# Side-chain swaps in a nanobody against a bacterial four helix bundle protein

Target, a bacterial four helix bundle protein: MGIECFEQLDVWQESHQLVLLVYRDTGALPMDEKLGLVSQMRRSAVSVPANIAEGFKRRGTADKIRFYNIAQASLEELRYYFILCRDLEYGIAYDSSVEKAERVGKMLNALIKSIERSL

Starting nanobody (VHH): QLQLVESGGGLVQAGGSLRLSCTASGSTGGMGWFRQGPGKEREFVASIYVDGDFIYYADSVKGRFTISRDNAKNTLYLQMNSLKSEDTAVYYCAADRYSYSRRYFDHWGKGTRVTVSS

Modelled complex:
Amino acid sequence: MGIECFEQLDVWQESHQLVLLVYRDTGALPMDEKLGLVSQMRRSAVSVPANIAEGFKRRGTADKIRFYNIAQASLEELRYYFILCRDLEYGIAYDSSVEKAERVGKMLNALIKSIERSL
Amino acid sequence: QLQLVESGGGLVQAGGSLRLSCTASGSTGGMGWFRQGPGKEREFVASIYVDGDFIYYADSVKGRFTISRDNAKNTLYLQMNSLKSEDTAVYYCAADRYSYSRRYFDHWGKGTRVTVSS
Repeated sequence: MGIECFEQLDVWQESHQLVLLVYRDTGALPMDEKLGLVSQMRRSAVSVPANIAEGFKRRGTADKIRFYNIAQASLEELRYYFILCRDLEYGIAYDSSVEKAERVGKMLNALIKSIERSL
Repeated sequence: QLQLVESGGGLVQAGGSLRLSCTASGSTGGMGWFRQGPGKEREFVASIYVDGDFIYYADSVKGRFTISRDNAKNTLYLQMNSLKSEDTAVYYCAADRYSYSRRYFDHWGKGTRVTVSS
């Protein structure tokens, strides 16, 4: 059985779970971060699976890599926010968040590498 | 398009070992092994991403089977040790162009038969 939709992608599944984790953790941030760090973290987190889904539907290999690279950049931005939350002592699940982000990053690297090998 | 050719199947005594190979006609992303026993549905055995970063096994084969790949040769391997009669099946090689999923694959081989005798 082949892959027909983005939901079947392992990297999408993992990044979606990372989004859910971010939404839960940011719910506990101080109220004065609601329009600041909460908003920024949620936007960068959502951008990861969103760009994976878009890249999945793109036809050309160069176009696919462009969207997957945007997902990589958003993931790195999110990783920065995890570091910031830790250093501000906001009480997020830092170790598990970083571990999941690293797993998503490795999957994105593998996806891009497999596309590059097909060229 | 992409073709997958399995080899290495045969008759082996219980407790024995067998190594399956699958050669792809071109580069591949994720690759895996599935099997179909007599009167059963095809089931997942193992899969491996292009870099080997992610390897998955079905519970029934963990510790006994080892999946590996050689990207320079476009070849996938399955080392099967401590074989049991329930491992009797046609083993299918599967691949996709990208490392999308451990479960879903676009290309399939014709299979190689493994028979484990008591």

The site combines the target's N-terminal stretch, Met1 to Asp10, with a helical face running from Arg103 to Ser118. There, hydrophobic Met107, Ala110, Leu111 and Ile115 lie among polar and basic residues.

Every structure here is a model, and every verdict on binding is a prediction drawn from that model's interface, with nothing measured. Numbering is sequential along each chain and follows no antibody scheme. Swaps always refer to the nanobody, and each trial is compared with the parent sequence, the best design up to that point.

## Trial 1: p.Ser99Ile

Ser99, in the nanobody's CDR3 loop, only grazes target Leu111. With isoleucine here, the design ranks lower. No reliable pose emerges, though one possibility is that a larger side chain crowds the loop.

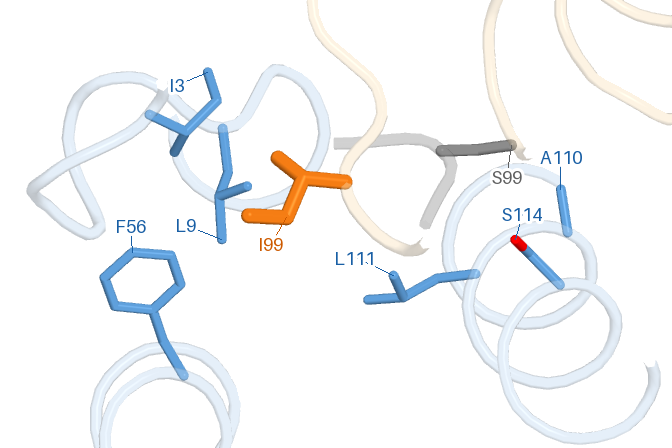
The p.Ser99Ile swap, old side chain gray and new orange, with target residues including Leu111 and Ser114 in blue. These views use one predicted model apiece and draw its polar contacts as dashes; the text counts only contacts that most of the models share.

## Trial 2: p.Tyr49Arg, p.Arg102Asn

Binder Tyr49 hydrogen-bonds to target Asp10 and rests against it and Met107, while binder Arg102 bonds to Asp10 through its backbone. The calculation disfavors the pair. The complex is too uncertain to show which swap matters.

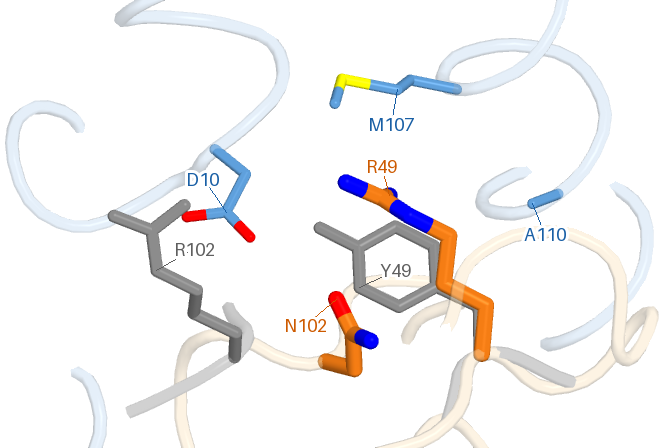
Swaps p.Tyr49Arg and p.Arg102Asn, overlaid on the parent's pose, with target Asp10, Met107 and Ala110.

## Trial 3: p.Tyr98Leu

Tyr98 of CDR3 lies against target Ile115. The leucine variant is predicted to bind worse. Its placement is unresolved, but hydrophobic character alone seems insufficient here, so shape may matter.

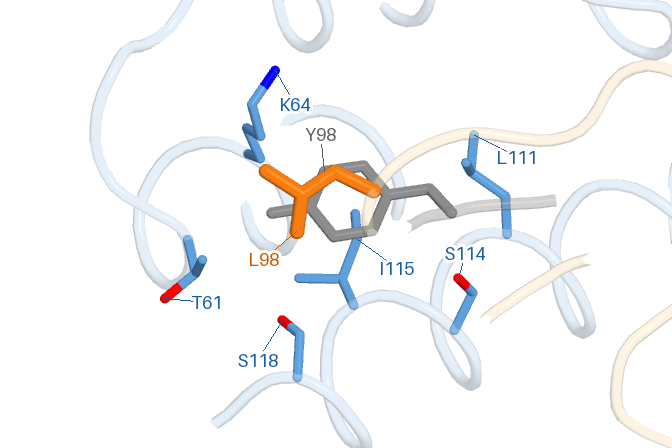
The p.Tyr98Leu swap with target Leu111, Ser114 and Ile115.

## Trial 4: p.Tyr98Phe, p.Phe105Ile

Binder Tyr98 contacts target Ile115, and binder Phe105 shares a backbone hydrogen bond with target Met1. The modelled interaction gets weaker. Without a dependable pose, the missing hydroxyl at 98 and missing ring at 105 cannot be judged separately.

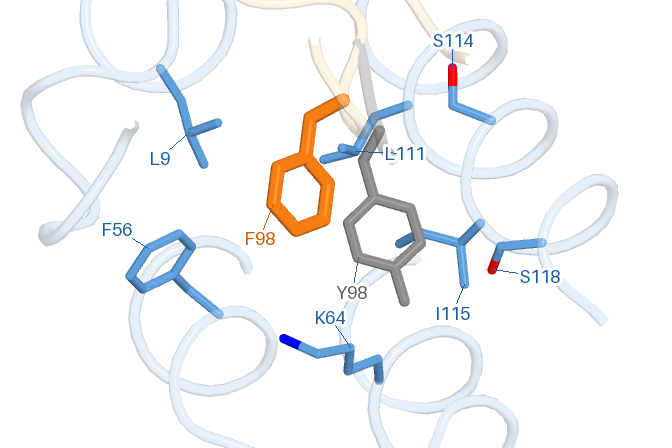
The p.Tyr98Phe swap with target Leu111, Ile115 and Ser118.

## Trial 5: p.Tyr49Ile, p.Val50Leu, p.Tyr104Lys

In the CDR2 region, Tyr49 meets target Asp10 and Met107, and Val50 meets target Ala110 and Arg117. CDR3's Tyr104 covers target Met1, Ile3 and Gln8. This combination ranks lower. No clear arrangement is found; removing two aromatic rings plausibly costs packing surface.

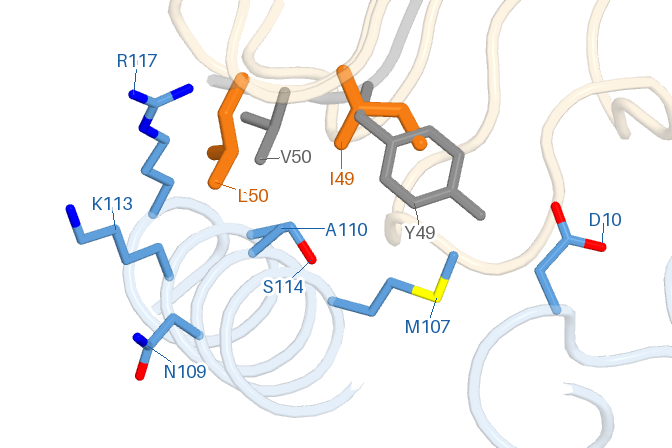
Swaps p.Val50Leu and p.Tyr49Ile with target Asp10, Met107, Ala110 and Arg117.

## Trial 6: p.Tyr56Lys, p.Tyr98Phe, p.Arg102Ser

Binder Tyr56 skims target Met107, Tyr98 leans on target Ile115, and the Arg102 backbone bonds to target Asp10. Predicted affinity increases, and this variant becomes the parent sequence.

Ser102 keeps the backbone bond and adds a side-chain hydrogen bond to Asp10. Phe98 still meets Ile115, while Lys56 has no stable partner. A short hydroxyl side chain suits a nearby carboxylate, making serine a plausible contributor, although its effect is not isolated.

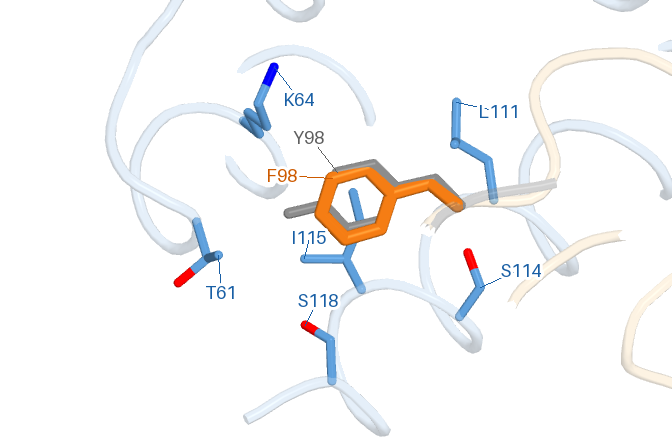
The p.Tyr98Phe swap with target Lys64, Ser114 and Ile115.

## Trial 7: p.Lys56Phe, p.Phe98Val

Binder Lys56 makes no lasting contact, and Phe98 sits against target Ile115. The calculation strongly favors these swaps, and both are carried forward.

Binder Phe56 now rests on target Met107, and Val98 fits against target Ser114 and Ile115. A ring suits methionine's nonpolar side chain, and compact valine may let CDR3 settle nearer the helix; either or both could be responsible. Other contacts shift too, with binder Asp51 gaining a salt bridge to target Arg117 and binder Ser101 reaching target Ile3.

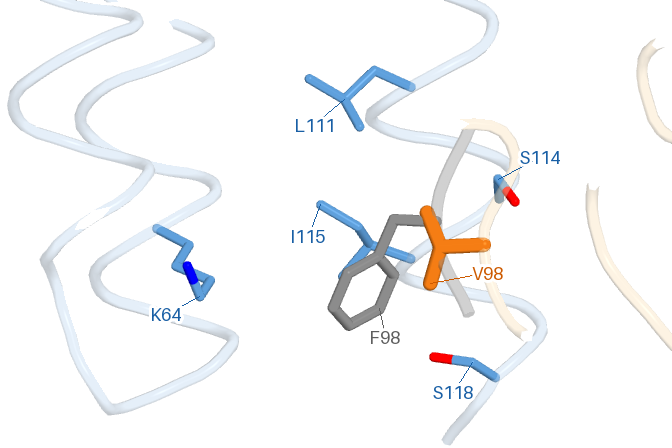
The p.Phe98Val swap with target Leu111, Ser114 and Ile115.

## Trial 8: p.Val50Ala, p.Tyr100Phe, p.Tyr104Asn

Binder Val50 touches target Arg117, Tyr100 nestles among target Ile3, Leu9 and Leu111, and Tyr104 covers target Ile3 and Gln8. The variant ranks far lower. Asn104 adds a hydrogen bond to Gln8, but Ala50 scarcely reaches Arg117 and Phe100 trades Ile3 and Leu9 for target Ala110. Lost packing probably outweighs the new bond.

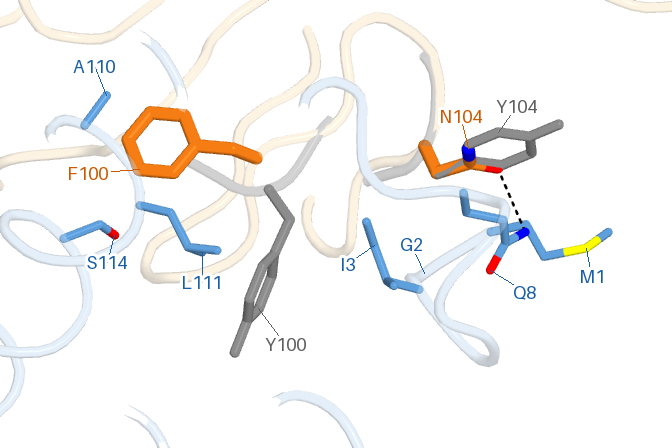
Swaps p.Tyr100Phe and p.Tyr104Asn with target Ile3, Gln8, Ala110 and Leu111.

## Trial 9: p.Tyr49Ile, p.Ser102Val, p.Asp106Asn

Binder Tyr49 and Ser102 both hydrogen-bond to target Asp10, while binder Asp106 brushes target Gly2 and Ile3. Predicted affinity decreases sharply. The pose is uncertain, but neither isoleucine nor valine can offer Asp10 a hydroxyl, a likely cost.

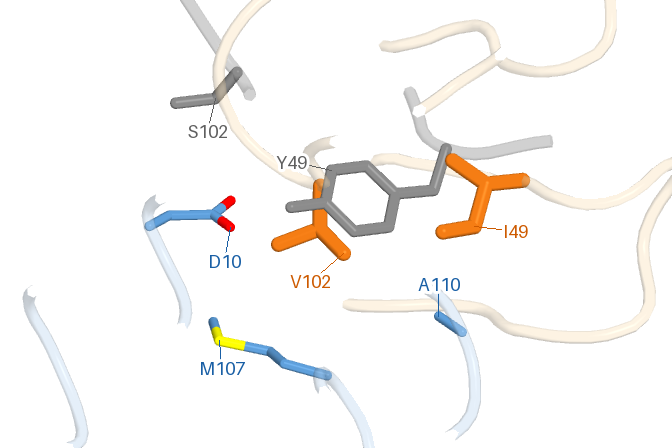
Swaps p.Tyr49Ile and p.Ser102Val with target Asp10, Met107 and Ala110.

## Trial 10: p.Ser99His, p.Tyr100Val

The backbone of binder Ser99 bonds to target Ser114, and Tyr100 contacts target Ile3, Leu9 and Leu111. The modelled interaction gets much weaker. His99 takes over Ile3 and Leu9 and reaches the target's own Phe56, while Val100 makes only glancing contacts and binder Val98 loses its packing. The loop appears to rearrange unfavorably.

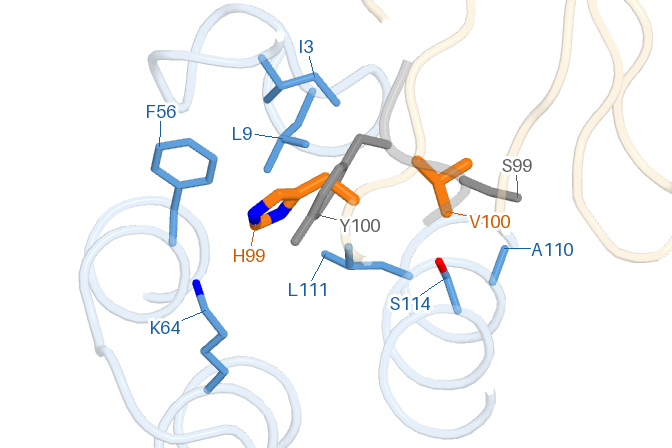
Swaps p.Tyr100Val and p.Ser99His with target Ile3, Leu9, Phe56 and Leu111.

## Trial 11: p.Val98Ser, p.Ser99Asn, p.Tyr104His

Binder Val98 lies against target Ser114 and Ile115, Ser99 bonds to that serine, and Tyr104 meets target Ile3 and Gln8. This set is strongly disfavored by the calculation. His104 retains both partners, but Ser98 and Asn99 hardly engage the helix, which may explain the drop.

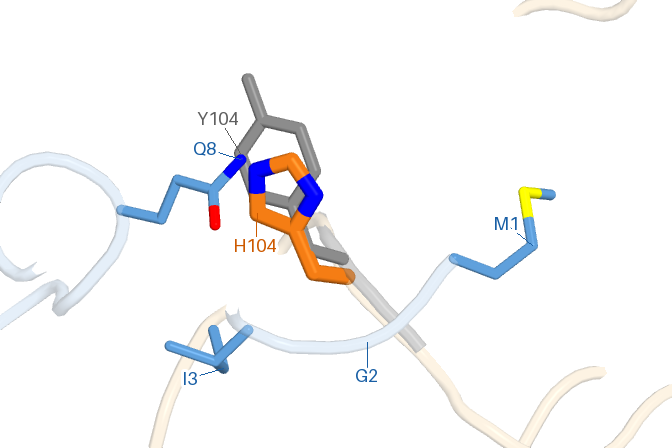
The p.Tyr104His swap with target Met1, Gly2, Ile3 and Gln8.

## Trial 12: p.Tyr100Phe

Binder Tyr100 contacts target Ile3, Leu9 and Leu111 and pairs backbone to backbone with target Asp10. Without its hydroxyl, the design is predicted to bind worse. Phe100 preserves all these contacts, so they do not explain the result, though binder Asp51 loses its salt bridge to target Lys113.

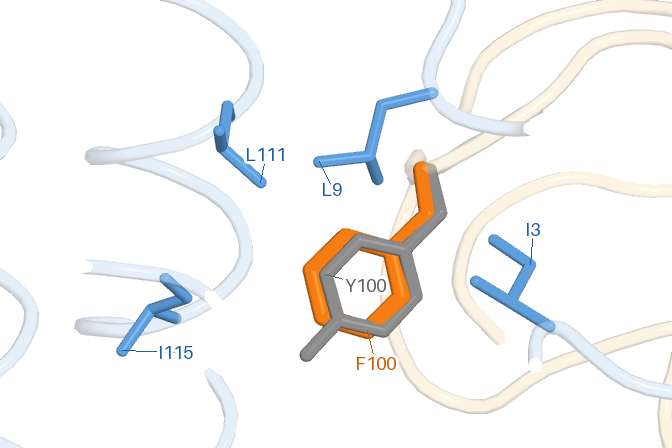
The p.Tyr100Phe swap with target Ile3, Leu9, Leu111 and Ile115.

## Trial 13: p.Tyr49His

Binder Tyr49 hydrogen-bonds to target Asp10 and presses against it and Ala110. Histidine ranks far lower. It keeps the hydrogen bond but loses the packing, suggesting that this position needs tyrosine's larger ring as well as a donor.

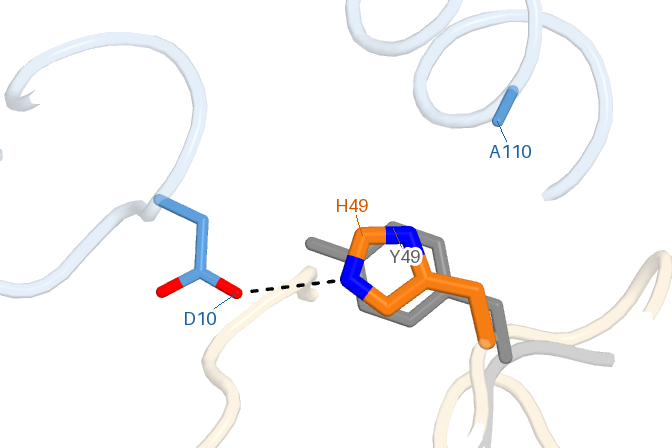
The p.Tyr49His swap with target Asp10 and Ala110.

## Trial 14: p.Tyr49Lys

Lysine replaces the same tyrosine, beside target Asp10 and Ala110. A large decrease in predicted affinity follows, with no trustworthy pose. A flexible positive side chain apparently cannot replace the ring, even next to an acid.

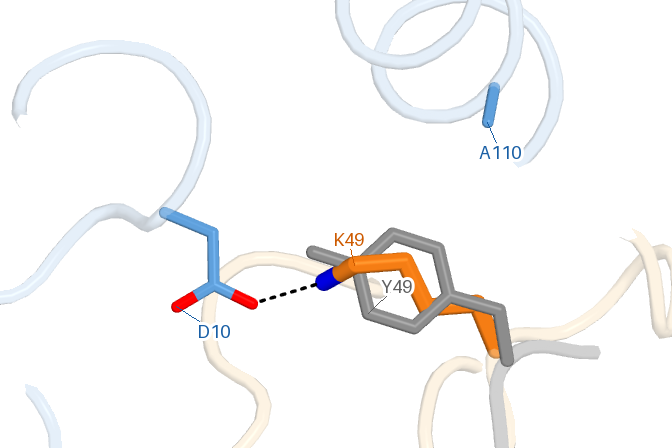
The p.Tyr49Lys swap with target Asp10 and Ala110.

## Trial 15: p.Gly29His, p.Ser101Asn

Gly29 in CDR1 lightly touches target Ser114. Binder Ser101 contacts target Ile3 and hydrogen-bonds to the backbone of target Gln8. The variant is predicted to bind much worse.

His29 gains packing against Ser114, but Asn101 lacks the Gln8 bond, and binder Tyr100 and Phe105 lose backbone bonds to target Asp10 and Gly2. CDR3 may have slipped along the N-terminal stretch.

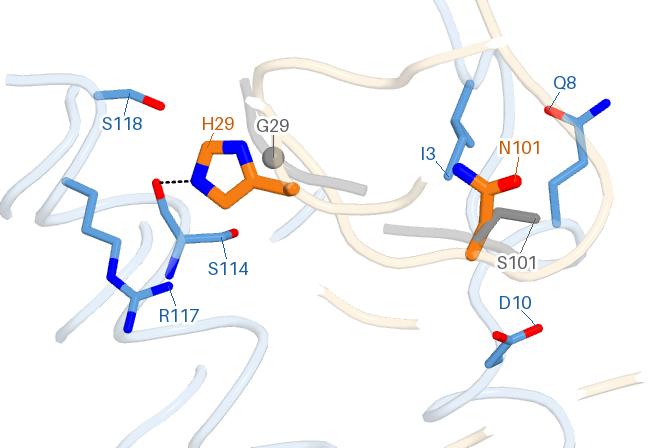
Swaps p.Ser101Asn and p.Gly29His with target Ile3, Gln8 and Ser114.

## Trial 16: p.Ser101Glu

Binder Ser101, next to target Ile3 and the Gln8 backbone, now changes alone. The calculation heavily disfavors glutamate and cannot place the nanobody reliably. Glutamate is longer, cannot donate serine's hydrogen bond, and might be repelled by target Asp10.

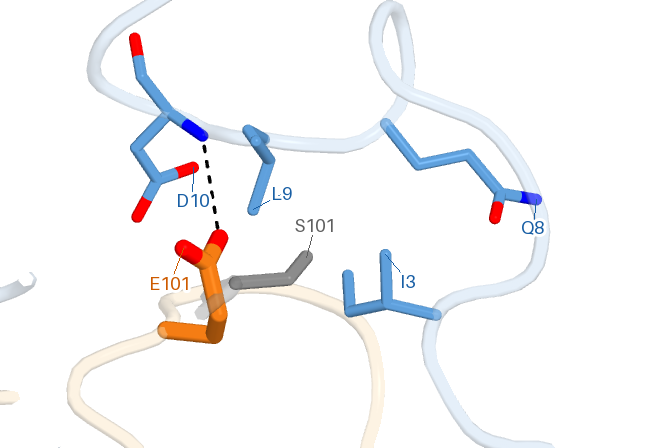
The p.Ser101Glu swap with target Ile3, Gln8, Leu9 and Asp10.

## Trial 17: p.Phe56His, p.Ser101Asn

Binder Phe56 rests on target Met107, and Ser101 engages target Ile3 and Gln8. Together the swaps rank much lower. The geometry is unresolved; a more polar ring beside methionine and extra bulk at 101 could each contribute.

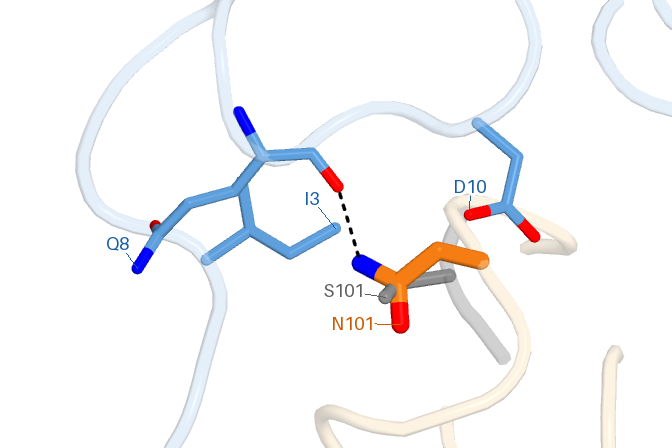
The p.Ser101Asn swap with target Ile3, Gln8 and Asp10.

## Trial 18: p.Tyr100Phe, p.Tyr104Pro

Binder Tyr100 lies among target Ile3, Leu9 and Leu111, and Tyr104 against target Ile3 and Gln8. The modelled interaction gets far weaker, and no convincing pose results. Since p.Tyr100Phe alone costs less, proline probably adds harm by removing an aromatic ring and constraining the backbone.

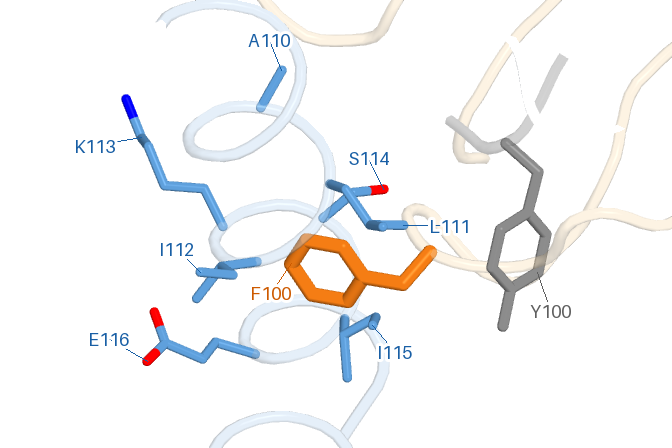
The p.Tyr100Phe swap, overlaid on the parent's pose, with target Ala110, Leu111 and Ser114.

## Trial 19: p.Val50Trp

Binder Val50 touches target Arg117. With tryptophan the design ranks higher, and the swap is kept.

Trp50 also lies against Arg117, where a broad indole may offer more surface and a cation–π interaction. Binder Tyr49 and Tyr100 gain packing with target Met107 and Ala110, respectively, and the backbone bond to target Ser114 passes from binder Ser99 to Val98. Binder Asp51 loses its salt bridges to target Lys113 and Arg117, so these seem dispensable in this setting.

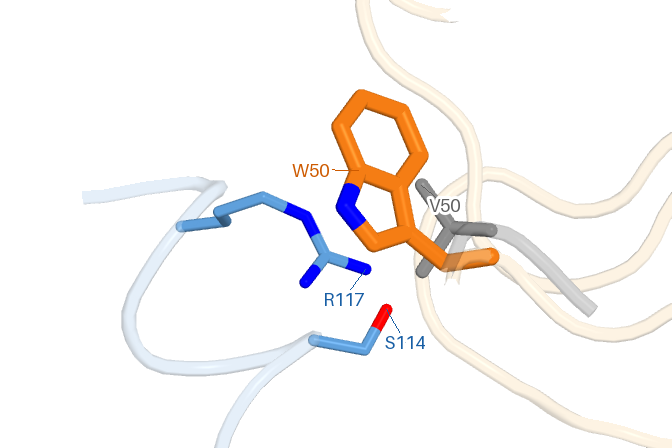
The p.Val50Trp swap with target Ser114 and Arg117.

## The resulting design

Highest-ranked sequence: QLQLVESGGGLVQAGGSLRLSCTASGSTGGMGWFRQGPGKEREFVASIYWDGDFIFYADSVKGRFTISRDNAKNTLYLQMNSLKSEDTAVYYCAADRVSYSSRYFDHWGKGTRVTVSS

Relative to the start, it carries p.Val50Trp, p.Tyr56Phe, p.Tyr98Val and p.Arg102Ser. It is predicted to bind far better, and its interface is modelled with confidence.

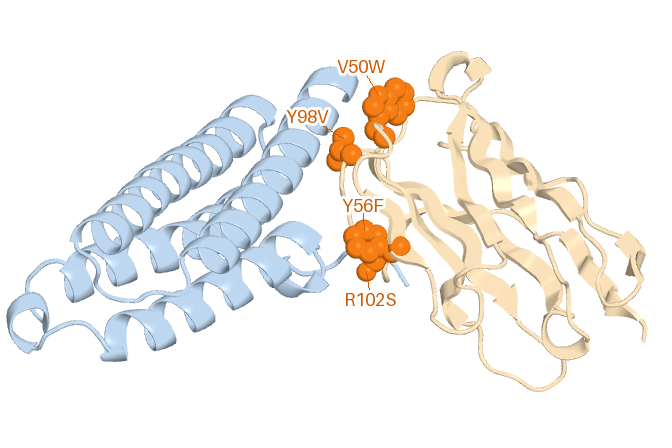
The whole final complex, target pale blue and nanobody pale orange, with side chains that differ from the start as orange spheres.

## What this target wants from a binder

Around target Gln8 and Asp10, the predictions favor hydroxyl side chains on the binder. Tyr49 supplies both a hydrogen bond and packing, and small Ser101 reaches the target backbone. Single swaps support both choices, whereas Ser102 is favored only as part of a group.

Over the nonpolar surface, they favor binder Tyr100 against target Leu111, Tyr104 against target Met1 and Ile3, and compact Val98 against target Ile115. Val98 shares its credit with binder Phe56, which meets target Met107 when introduced. Along the helix's basic residues, they favor binder Trp50 beside target Arg117; binder Phe54 covers target Arg103, Lys106 and Met107 but is never varied.

The predictions argue against replacing binder Tyr49 or Tyr100, even with similar rings, and against enlarging Ser99 or Ser101. Every variant lacking Tyr104 also ranks lower, though always with other swaps present. An extra hydrogen bond or a seemingly complementary charge is not expected to make up for lost packing at this site.